Target, a dynein light chain from tapeworms of the family Taeniidae: MYKQQEKLEVRSSKMPKDMERDALETARRALDRNSEPRAVANMIKKEFDERYTPNWHCIVGNHFGSFITHVENNFIYFSRGKTAILLWKTA
Starting binder, a nanobody: QVQLVESGGRLVQTGGSLRLSCAASGDILSIYPMGWFRQAPGKEREFVAAISRSGKFTYYADSVAGRFTISRDNAKNTVALQMNSLKPEDTAIYYCAAMQGIYGGYPVDYWGQGTQVTVSS

Structure prediction before any mutation:
Amino acid sequence: MYKQQEKLEVRSSKMPKDMERDALETARRALDRNSEPRAVANMIKKEFDERYTPNWHCIVGNHFGSFITHVENNFIYFSRGKTAILLWKTA
Amino acid sequence: QVQLVESGGRLVQTGGSLRLSCAASGDILSIYPMGWFRQAPGKEREFVAAISRSGKFTYYADSVAGRFTISRDNAKNTVALQMNSLKPEDTAIYYCAAMQGIYGGYPVDYWGQGTQVTVSS
């Protein structure tokens, strides 16, 4: 059985520590439960809209460029292995 | 505009139970996770409990876990705190809050006026 050895690595974070921890934990569960990038993004976005005020957005993929505007202190970019995850909130 | 109005605070004996209610105006419950905080005399306001926008997730301070239950009724625009097995150290002013997240320590956008709970020996 393949053992998950790859760690979540924060690339850029503008988020309080507790929210950052929550984002990483949510992503870990989403990645463990789903193989499709869209399903991973959907789970993360929906959980953040549920646990925080809306409106959250999430991109999951191996390679992407992004340029977004976010609500202050509501942004994180992180990865596990080849999978990159961008999570941010708009007004 | 936005108003949060707590009710139900009163004097109860140790070991007793009490239910607090918070009525919210407008769309507050559809937008916000909701919570309860409390402030005892001479102490700072502390987190008690939070509930997510649909009620799917709850979070409790260690000091009240297992004794208090937060709930929400979005149709009636209310949030409740059921407090069981009350102790003198639960004596405080209890505040309803519209929160940016269900963990304590996140900003609160709106506070209620507070309701006094007193637990006698």

Residues are numbered sequentially along each chain, so the nanobody positions follow no antibody scheme. The site on the target combines helix residues (Asp18, Met19, Asp22, Glu47, Asp49, Glu50, Arg51) with loop residues (Pro16, Tyr52, Thr53, Pro54). It is rich in acid, with Arg51 as a positive spot and Tyr52 as an aromatic surface. All three binder loops reach it: Tyr32 and Pro33 from CDR1, Ser52 to Phe57 from CDR2, and Gln100 to Tyr106 from CDR3.

Nothing here is measured at the bench: a structure prediction model supplies the poses, and its rating of each interface decides every call. Each mutant is compared with the parent sequence, meaning the best design so far.

## Tyr32 to Phe, Tyr103 to Trp

What happens when two binder tyrosines become other aromatics? In the parent sequence, Tyr32 packs against the target's Thr53, while Tyr103 packs against Asp22 and Arg51 and hydrogen-bonds to Arg51.

The modelled interaction gets weaker, so neither mutation is kept. The model gives no reliable placement for either new side chain. Both mutations keep a ring but remove tyrosine's hydroxyl, which may cost polar contact at this charged site.

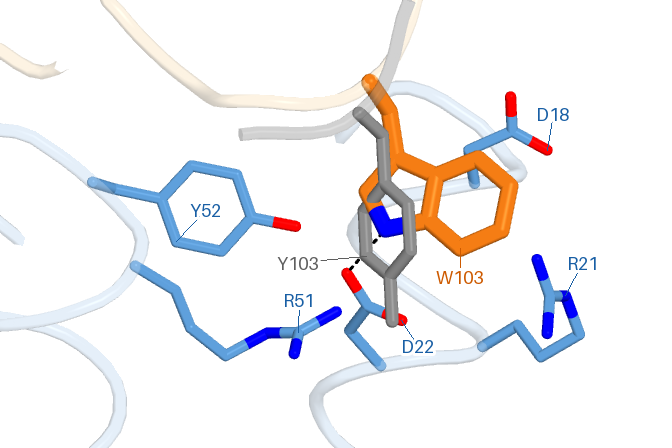
Tyr103 to Trp on the binder, old side chain in gray and new in orange, with the target's Asp18, Arg21, Asp22, Arg51 and Tyr52 in blue. Throughout, dashed lines are the polar contacts of just the one model drawn; the text counts only contacts that most of the models share.

## Tyr106 to Gln

Can a smaller, non-aromatic side chain serve at position 106? Tyr106 packs on the target's Pro16, Asp18, Met19 and Tyr52, and its side chain hydrogen-bonds to Tyr52 and to the backbone of Met19.

This mutant comes out with a stronger predicted interaction, and Gln106 joins the parent sequence. Yet Gln106 itself packs only on Tyr52, while the binder's Lys56 gains packing on Glu50. The contacts don't account for the gain; a bulky ring may simply not be needed here.

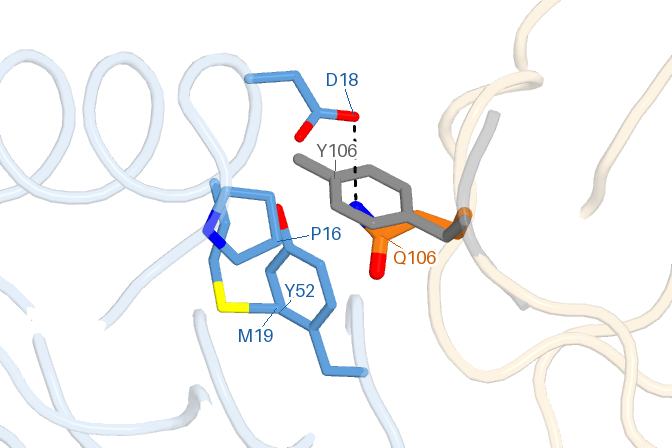
Tyr106 to Gln on the binder, beside the target's Pro16, Asp18, Met19 and Tyr52.

## Pro33 to Ile, Phe57 to Tyr

How do a new CDR1 side chain and an added hydroxyl in CDR2 fare together? Pro33 packs on the target's Tyr52, and Phe57 packs on Glu50 and Arg51.

The modelled interaction weakens greatly, and the parent sequence stands. Neither new residue settles into a dependable position, so there are no contacts to explain the loss. Ile is bulkier and more flexible than Pro, which may disturb the fit against Tyr52, but this pair cannot show which mutation does the harm.

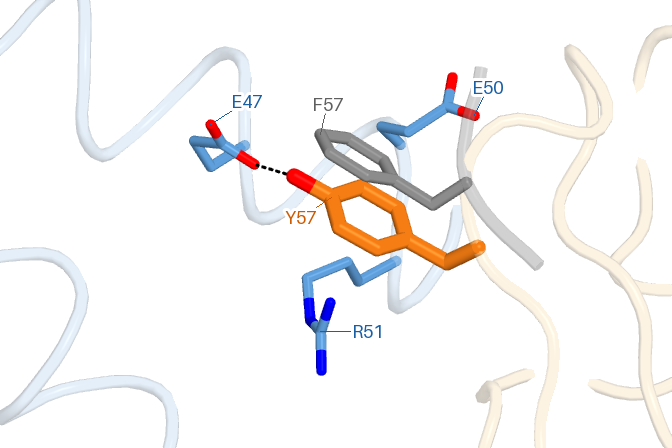
Phe57 to Tyr on the binder, beside the target's Glu47, Glu50 and Arg51.

## Phe57 to Tyr, Tyr103 to Arg

What if the same tyrosine at 57 comes with a positive charge at 103? Phe57 still packs on the target's Glu50 and Arg51. Tyr103 now packs on Asp22 and Tyr52 and hydrogen-bonds to Asp22 and Arg51.

Here the predicted interaction gets stronger, and both mutations carry forward. Tyr57 keeps its packing and adds contact with Glu47, including a hydrogen bond. Arg103 forms a salt bridge with Asp22 and packs on Asp18 and Tyr52, although it sits near the like-charged Arg21; Pro33 loses its packing on Tyr52. Polar and positive groups plausibly suit this acidic patch, though the two effects are not separated.

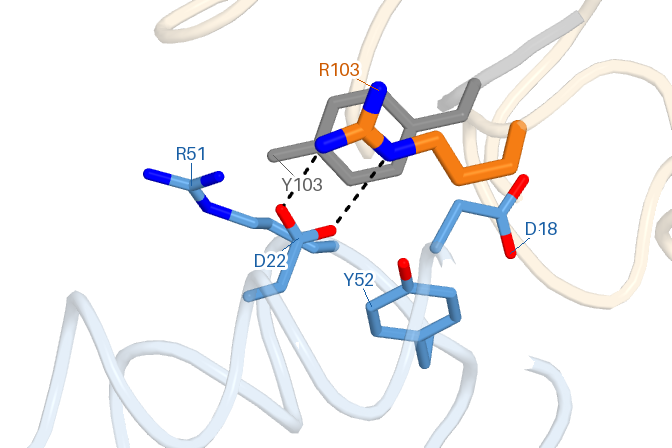
Tyr103 to Arg on the binder, beside the target's Asp18, Asp22, Arg51 and Tyr52.

## Tyr57 to Lys, Gln100 to Asn

Would a positive charge also work at 57, alongside a shorter side chain at 100? Tyr57 hydrogen-bonds to the target's Glu47 and packs on Glu47, Glu50 and Arg51. Gln100 pairs with Thr53 through its backbone.

The modelled interaction becomes far weaker, and both mutations are dropped. Neither new residue has a trustworthy pose. Lys could attract the two glutamates, but it lacks tyrosine's ring and would sit near Arg51, which may outweigh that attraction.

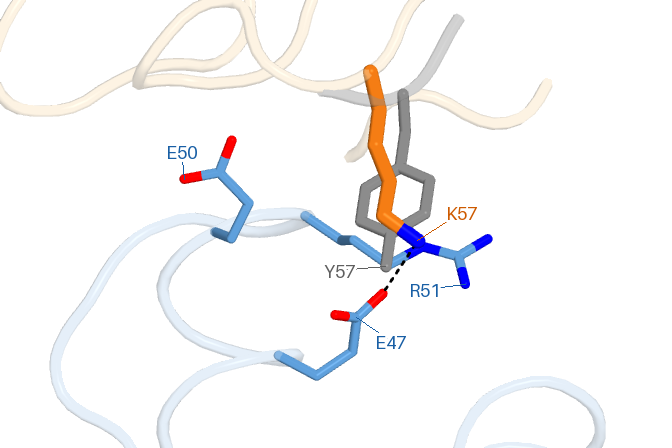
Tyr57 to Lys on the binder, beside the target's Glu47, Glu50 and Arg51.

## Gly101 to Gln

Does a side chain help where there was none? Gly101 only grazes the target's Arg51 and Tyr52.

The predicted interaction holds about level, and the parent sequence keeps Gly101. Gln101 does hydrogen-bond to and pack on Tyr52, while Ile31, Pro33 and Lys56 pick up contacts. In exchange, Gln100 loses its backbone pairing with Thr53, and Arg103 loses its packing on Asp18 and Tyr52. Gains and losses seem to cancel.

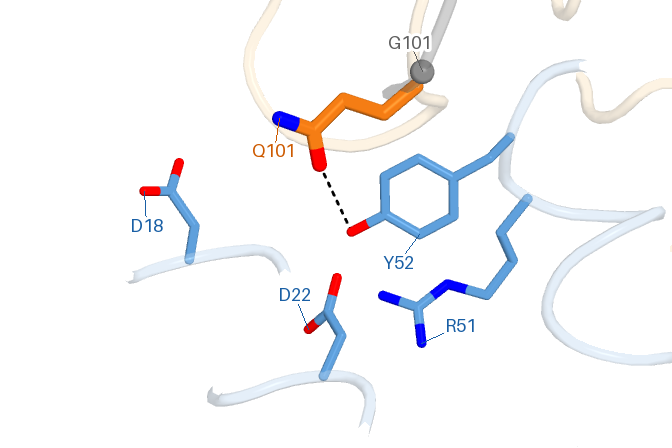
Gly101 to Gln on the binder, beside the target's Asp18, Asp22, Arg51 and Tyr52.

## Tyr32 to Ile, Arg103 to Gly

How much rests on these two side chains? Tyr32 packs on the target's Thr53; Arg103 packs on Asp18 and Tyr52 and forms the salt bridge with Asp22.

A large drop in the modelled interaction follows, so the parent sequence is unchanged. Ile32 still packs on Thr53, whereas Gly103 makes no lasting contact with the target. The missing charge pair with Asp22 is the likelier cause, though the mutations were made together.

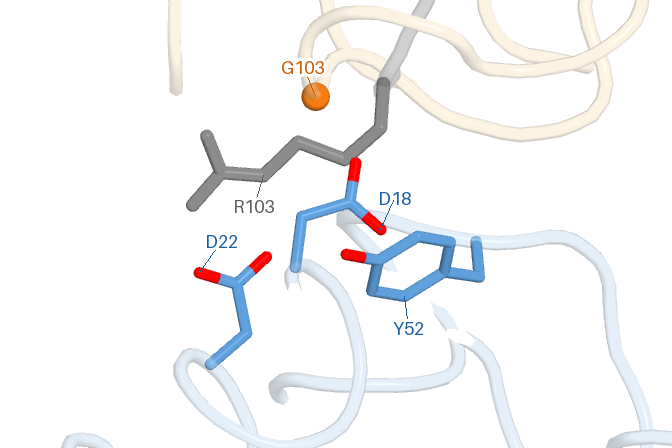
Arg103 to Gly on the binder, beside the target's Asp18, Asp22 and Tyr52.

## Arg53 to Pro, Met99 to Arg

What follows when an arginine leaves CDR2 and another enters CDR3? Arg53 hydrogen-bonds through its side chain to the backbone of the target's Asp49, pairs backbone to backbone with Glu50, and packs on Pro54. Met99 lies at the edge of Thr53.

The mutant is predicted to bind more weakly, and neither mutation stays. Pro53 packs on Glu50 but loses all the earlier contacts, while Arg99 remains peripheral. Proline has no polar side chain to replace arginine's hydrogen bond, a likely part of the cost.

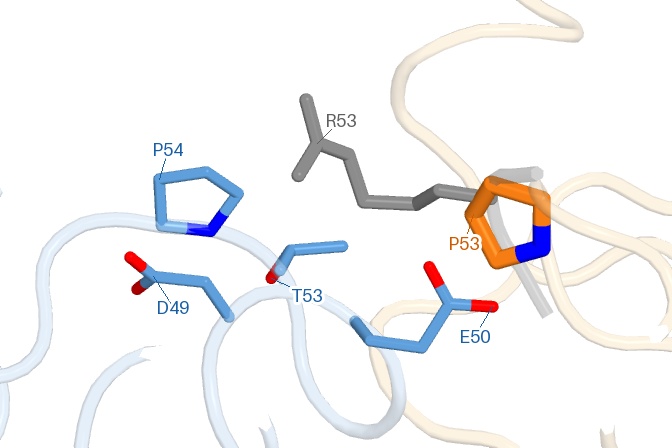
Arg53 to Pro on the binder, beside the target's Asp49, Glu50, Thr53 and Pro54.

## Ser54 to Gln, Gly104 to Pro

Can a longer polar side chain at 54 pair with a stiffer residue at 104? Ser54 hydrogen-bonds to the target's Glu50 through both backbone and side chain. Gly104 has no steady contact.

The modelled interaction strengthens, and both mutations enter the parent sequence. Gln54 keeps the backbone bond and packs on Glu50; Gly55 and Lys56 add backbone bonds to the same residue, and Pro33 again packs on Tyr52. Arg103 gives up its packing on Tyr52, and Pro104 touches nothing. Glutamine's greater length may help it cover Glu50, but proline's share is unknown.

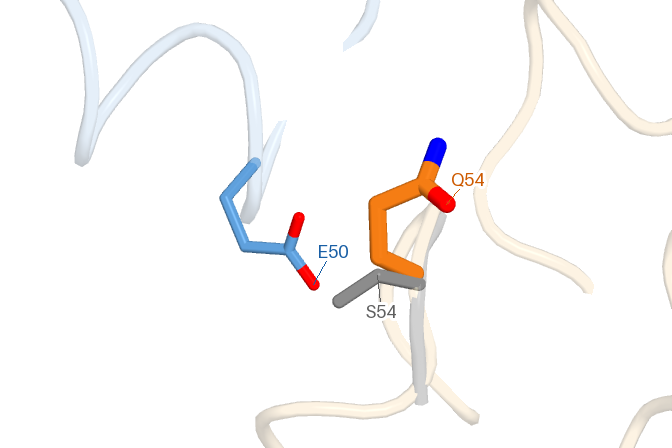
Ser54 to Gln on the binder, beside the target's Glu50.

## Gln100 to His, Ile102 to Gln

Does more polarity suit the middle of CDR3? Gln100 pairs with the target's Thr53 backbone to backbone. Ile102 does likewise with Arg51 and also packs on it.

The prediction turns weaker, leaving the parent sequence as it was. Both backbone pairings survive, and Gln102 even adds a hydrogen bond to Arg51. The listed contacts therefore don't explain the loss; giving up isoleucine's hydrophobic character may matter.

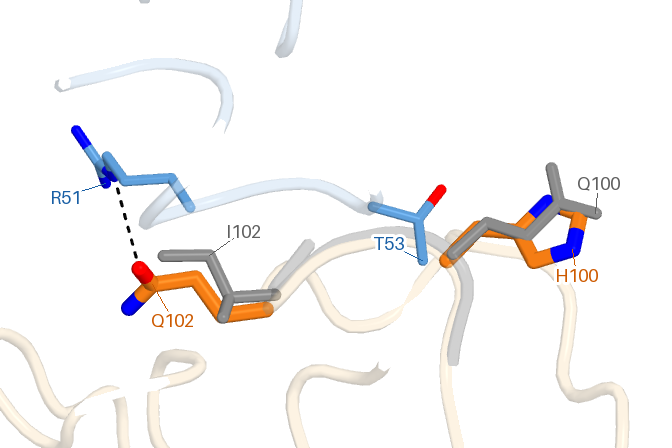
Gln100 to His and Ile102 to Gln on the binder, beside the target's Arg51 and Thr53.

## Gln100 to Arg, Ile102 to Leu

What if 102 stays hydrophobic while 100 becomes positive? The starting contacts are the same: backbone pairing with the target's Thr53 and Arg51, plus Ile102's packing on Arg51.

This mutant's modelled interaction is much weaker, and it is set aside. The backbone pairings persist, but Leu102 no longer packs on Arg51. Leucine's different shape may fit less well, though that seems a small change for so large a drop, and Arg100 may contribute.

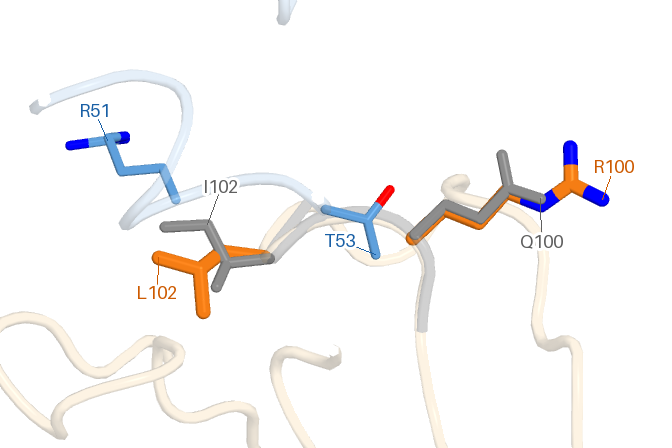
Gln100 to Arg and Ile102 to Leu on the binder, beside the target's Arg51 and Thr53.

## Ile31 to Thr

Does the edge of CDR1 care about hydrophobicity? Ile31 makes only marginal contact with the target's Thr53 and Pro54.

The predicted interaction stays essentially the same, and Ile31 remains. Thr31 has the same marginal contacts, which fits a position that contributes little.

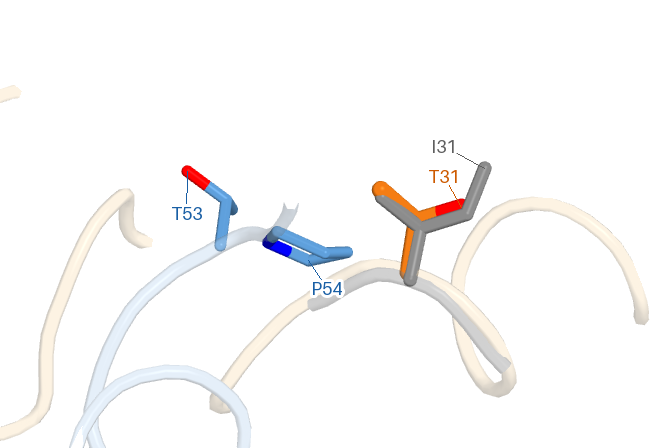
Ile31 to Thr on the binder, beside the target's Thr53 and Pro54.

## Ser52 to Gly

What is one small hydroxyl worth? Ser52 hydrogen-bonds to the target's Glu50 and packs on it.

Without it, the modelled interaction is weaker, so Ser52 stays. Gly52 hardly meets Glu50, and the binder's Lys56 loses its salt bridge with Glu47. Glycine has no side chain to offer the glutamate, the probable root of the loss.

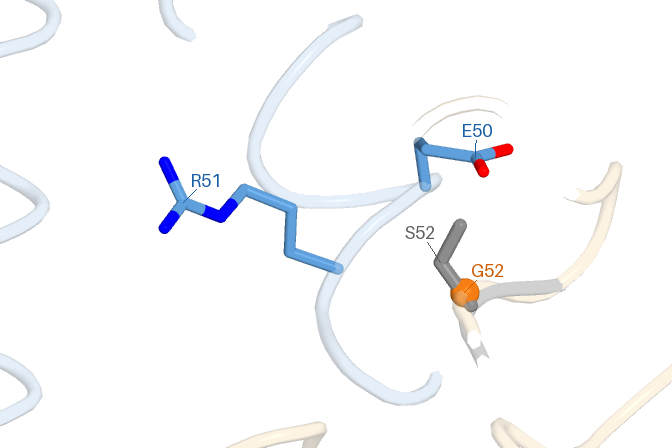
Ser52 to Gly on the binder, beside the target's Glu50 and Arg51.

## Arg53 to Lys, Tyr57 to Leu

Is positive charge enough at 53, and bulk enough at 57? Arg53 bonds to the backbone of the target's Asp49, pairs with Glu50 and packs on Pro54. Tyr57 hydrogen-bonds to Glu47 and packs on Glu47, Glu50 and Arg51.

The pair weakens the predicted interaction, and the parent sequence is retained. Lys53 keeps both hydrogen bonds but not the packing on Pro54. Leu57 packs only on Arg51, and Gly55 and Lys56 each lose a contact. Leucine cannot replace tyrosine's polar contact with Glu47, which probably accounts for some of the loss.

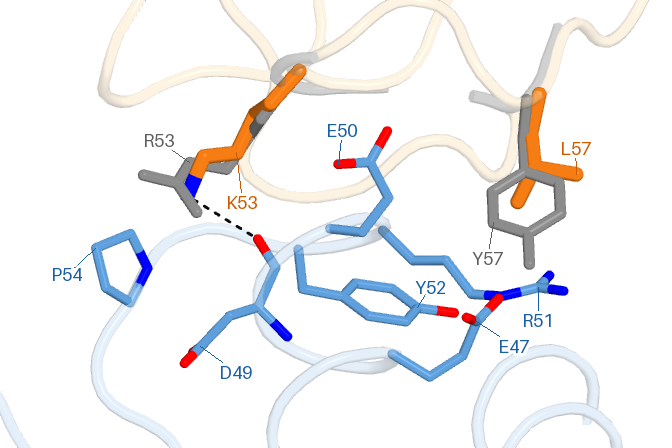
Arg53 to Lys and Tyr57 to Leu on the binder, beside the target's Glu47, Asp49, Glu50, Arg51, Tyr52 and Pro54.

## Ile31 to Gln, Pro33 to Ile

How does isoleucine at 33 behave with a polar neighbour? Ile31 skims the target's Thr53 and Pro54, and Pro33 packs on Tyr52.

The modelled interaction falls sharply, and both mutations are rejected. No trustworthy pose emerges for either residue, so the contacts cannot say why. Loss of proline's rigid, compact shape is one possibility.

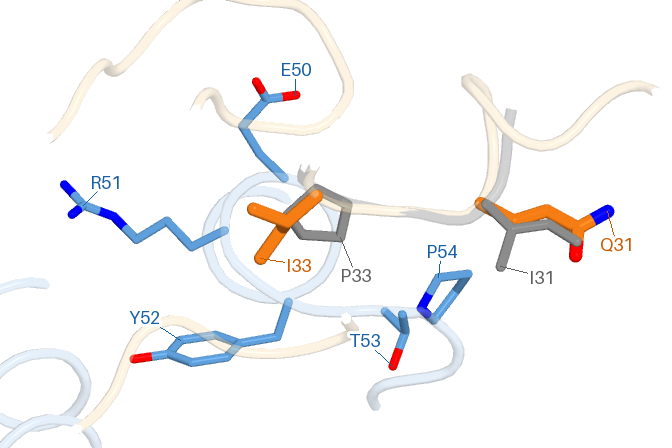
Ile31 to Gln and Pro33 to Ile on the binder, laid onto the earlier design's pose, beside the target's Glu50, Arg51, Tyr52, Thr53 and Pro54.

## Ile31 to Pro, Pro33 to Met

And if the proline sits at 31, with a long, flexible side chain at 33? The contacts at stake are the same: a light touch on the target's Thr53 and Pro54, and packing on Tyr52.

Again the predicted interaction is far weaker, and the parent sequence holds. Neither residue is placed with confidence. Methionine's flexibility may suit this spot poorly, but Pro31 could also be to blame.

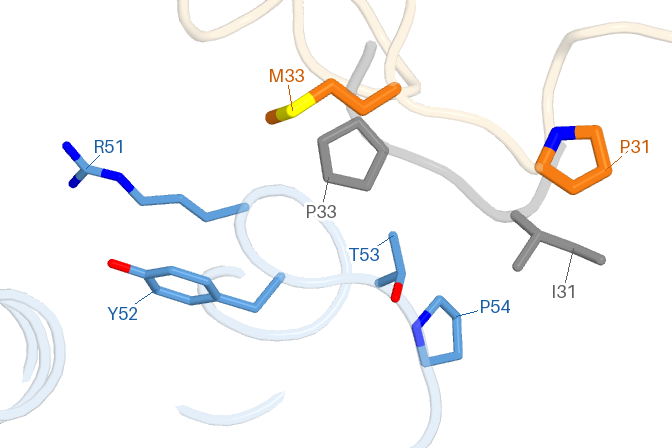
Ile31 to Pro and Pro33 to Met on the binder, beside the target's Arg51, Tyr52, Thr53 and Pro54.

## Ile102 to Asp, Arg103 to Asn

Can a negative charge at 102 answer the target's Arg51 while 103 turns neutral? Ile102 pairs with Arg51 through its backbone and packs on it. Arg103 packs on Asp18 and forms a salt bridge with Asp22.

The modelled interaction gets weaker, and neither mutation is adopted. Asp102 keeps Ile102's contacts and gains a salt bridge with Arg51; Asn103 hydrogen-bonds to Asp22, Arg51 and Tyr52. Losing the charge pair with Asp22 may outweigh these gains.

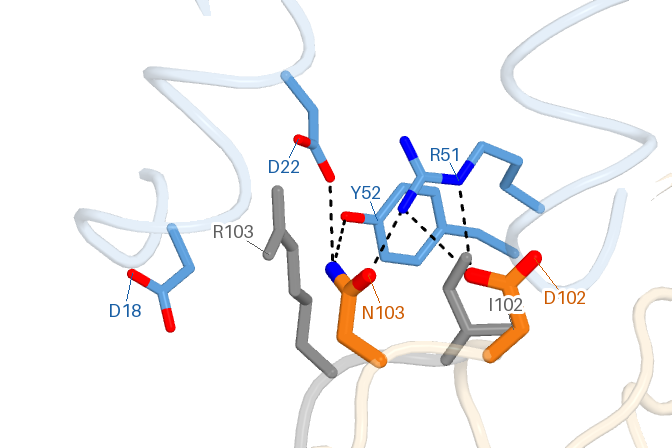
Ile102 to Asp and Arg103 to Asn on the binder, beside the target's Asp18, Asp22, Arg51 and Tyr52.

## The best design and what the target wants

The best design carries Ser54 to Gln, Phe57 to Tyr, Tyr103 to Arg, Gly104 to Pro and Tyr106 to Gln, and its predicted interaction is far stronger than the starting nanobody's.
Final binder: QVQLVESGGRLVQTGGSLRLSCAASGDILSIYPMGWFRQAPGKEREFVAAISRQGKYTYYADSVAGRFTISRDNAKNTVALQMNSLKPEDTAIYYCAAMQGIRPGQPVDYWGQGTQVTVSS

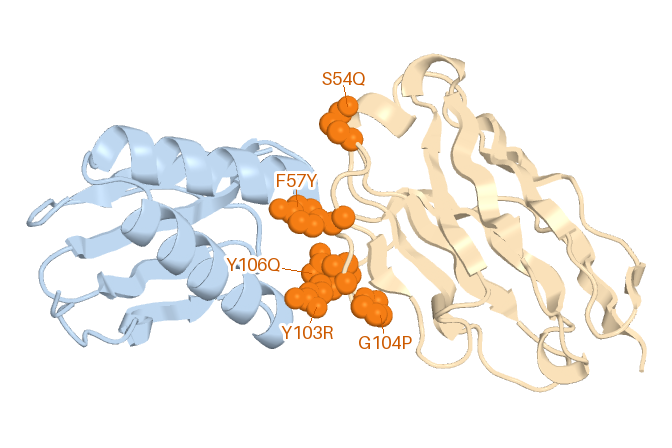
The whole final complex, target in pale blue and binder in pale orange, with the side chains that differ from the start as orange spheres.

The predictions favor a CDR2 that surrounds the target's Glu50 with polar groups. Ser52 is the best supported, since its loss alone weakens the model. Gln54 fits the same pattern, and Arg53 appears only in weaker mutants when replaced. At 57, the predictions favor an aromatic ring with a hydroxyl, near Glu47, over Lys or Leu.

In CDR3, they favor a positive Arg103 facing Asp18 and Asp22; Gly and Asn both appear in weaker mutants. Ile102 is best left alone, since Gln, Leu and Asp all accompany losses, even where new contacts with Arg51 form. Gln106 outdoes Tyr on its own. Gln100 is also safest unchanged, though it was never tested alone.

In CDR1, Pro33 against Tyr52 looks worth protecting: every mutant that replaces it falls far behind, though always with a second mutation. Replacing Tyr32 also coincides with losses, again in company. Ile31 to Thr and Gly101 to Gln change little, so these positions look more tolerant of those particular mutations.

What to avoid, then, is removing polar or charged partners of the acidic residues, or trusting a new contact by itself to mean a stronger interaction.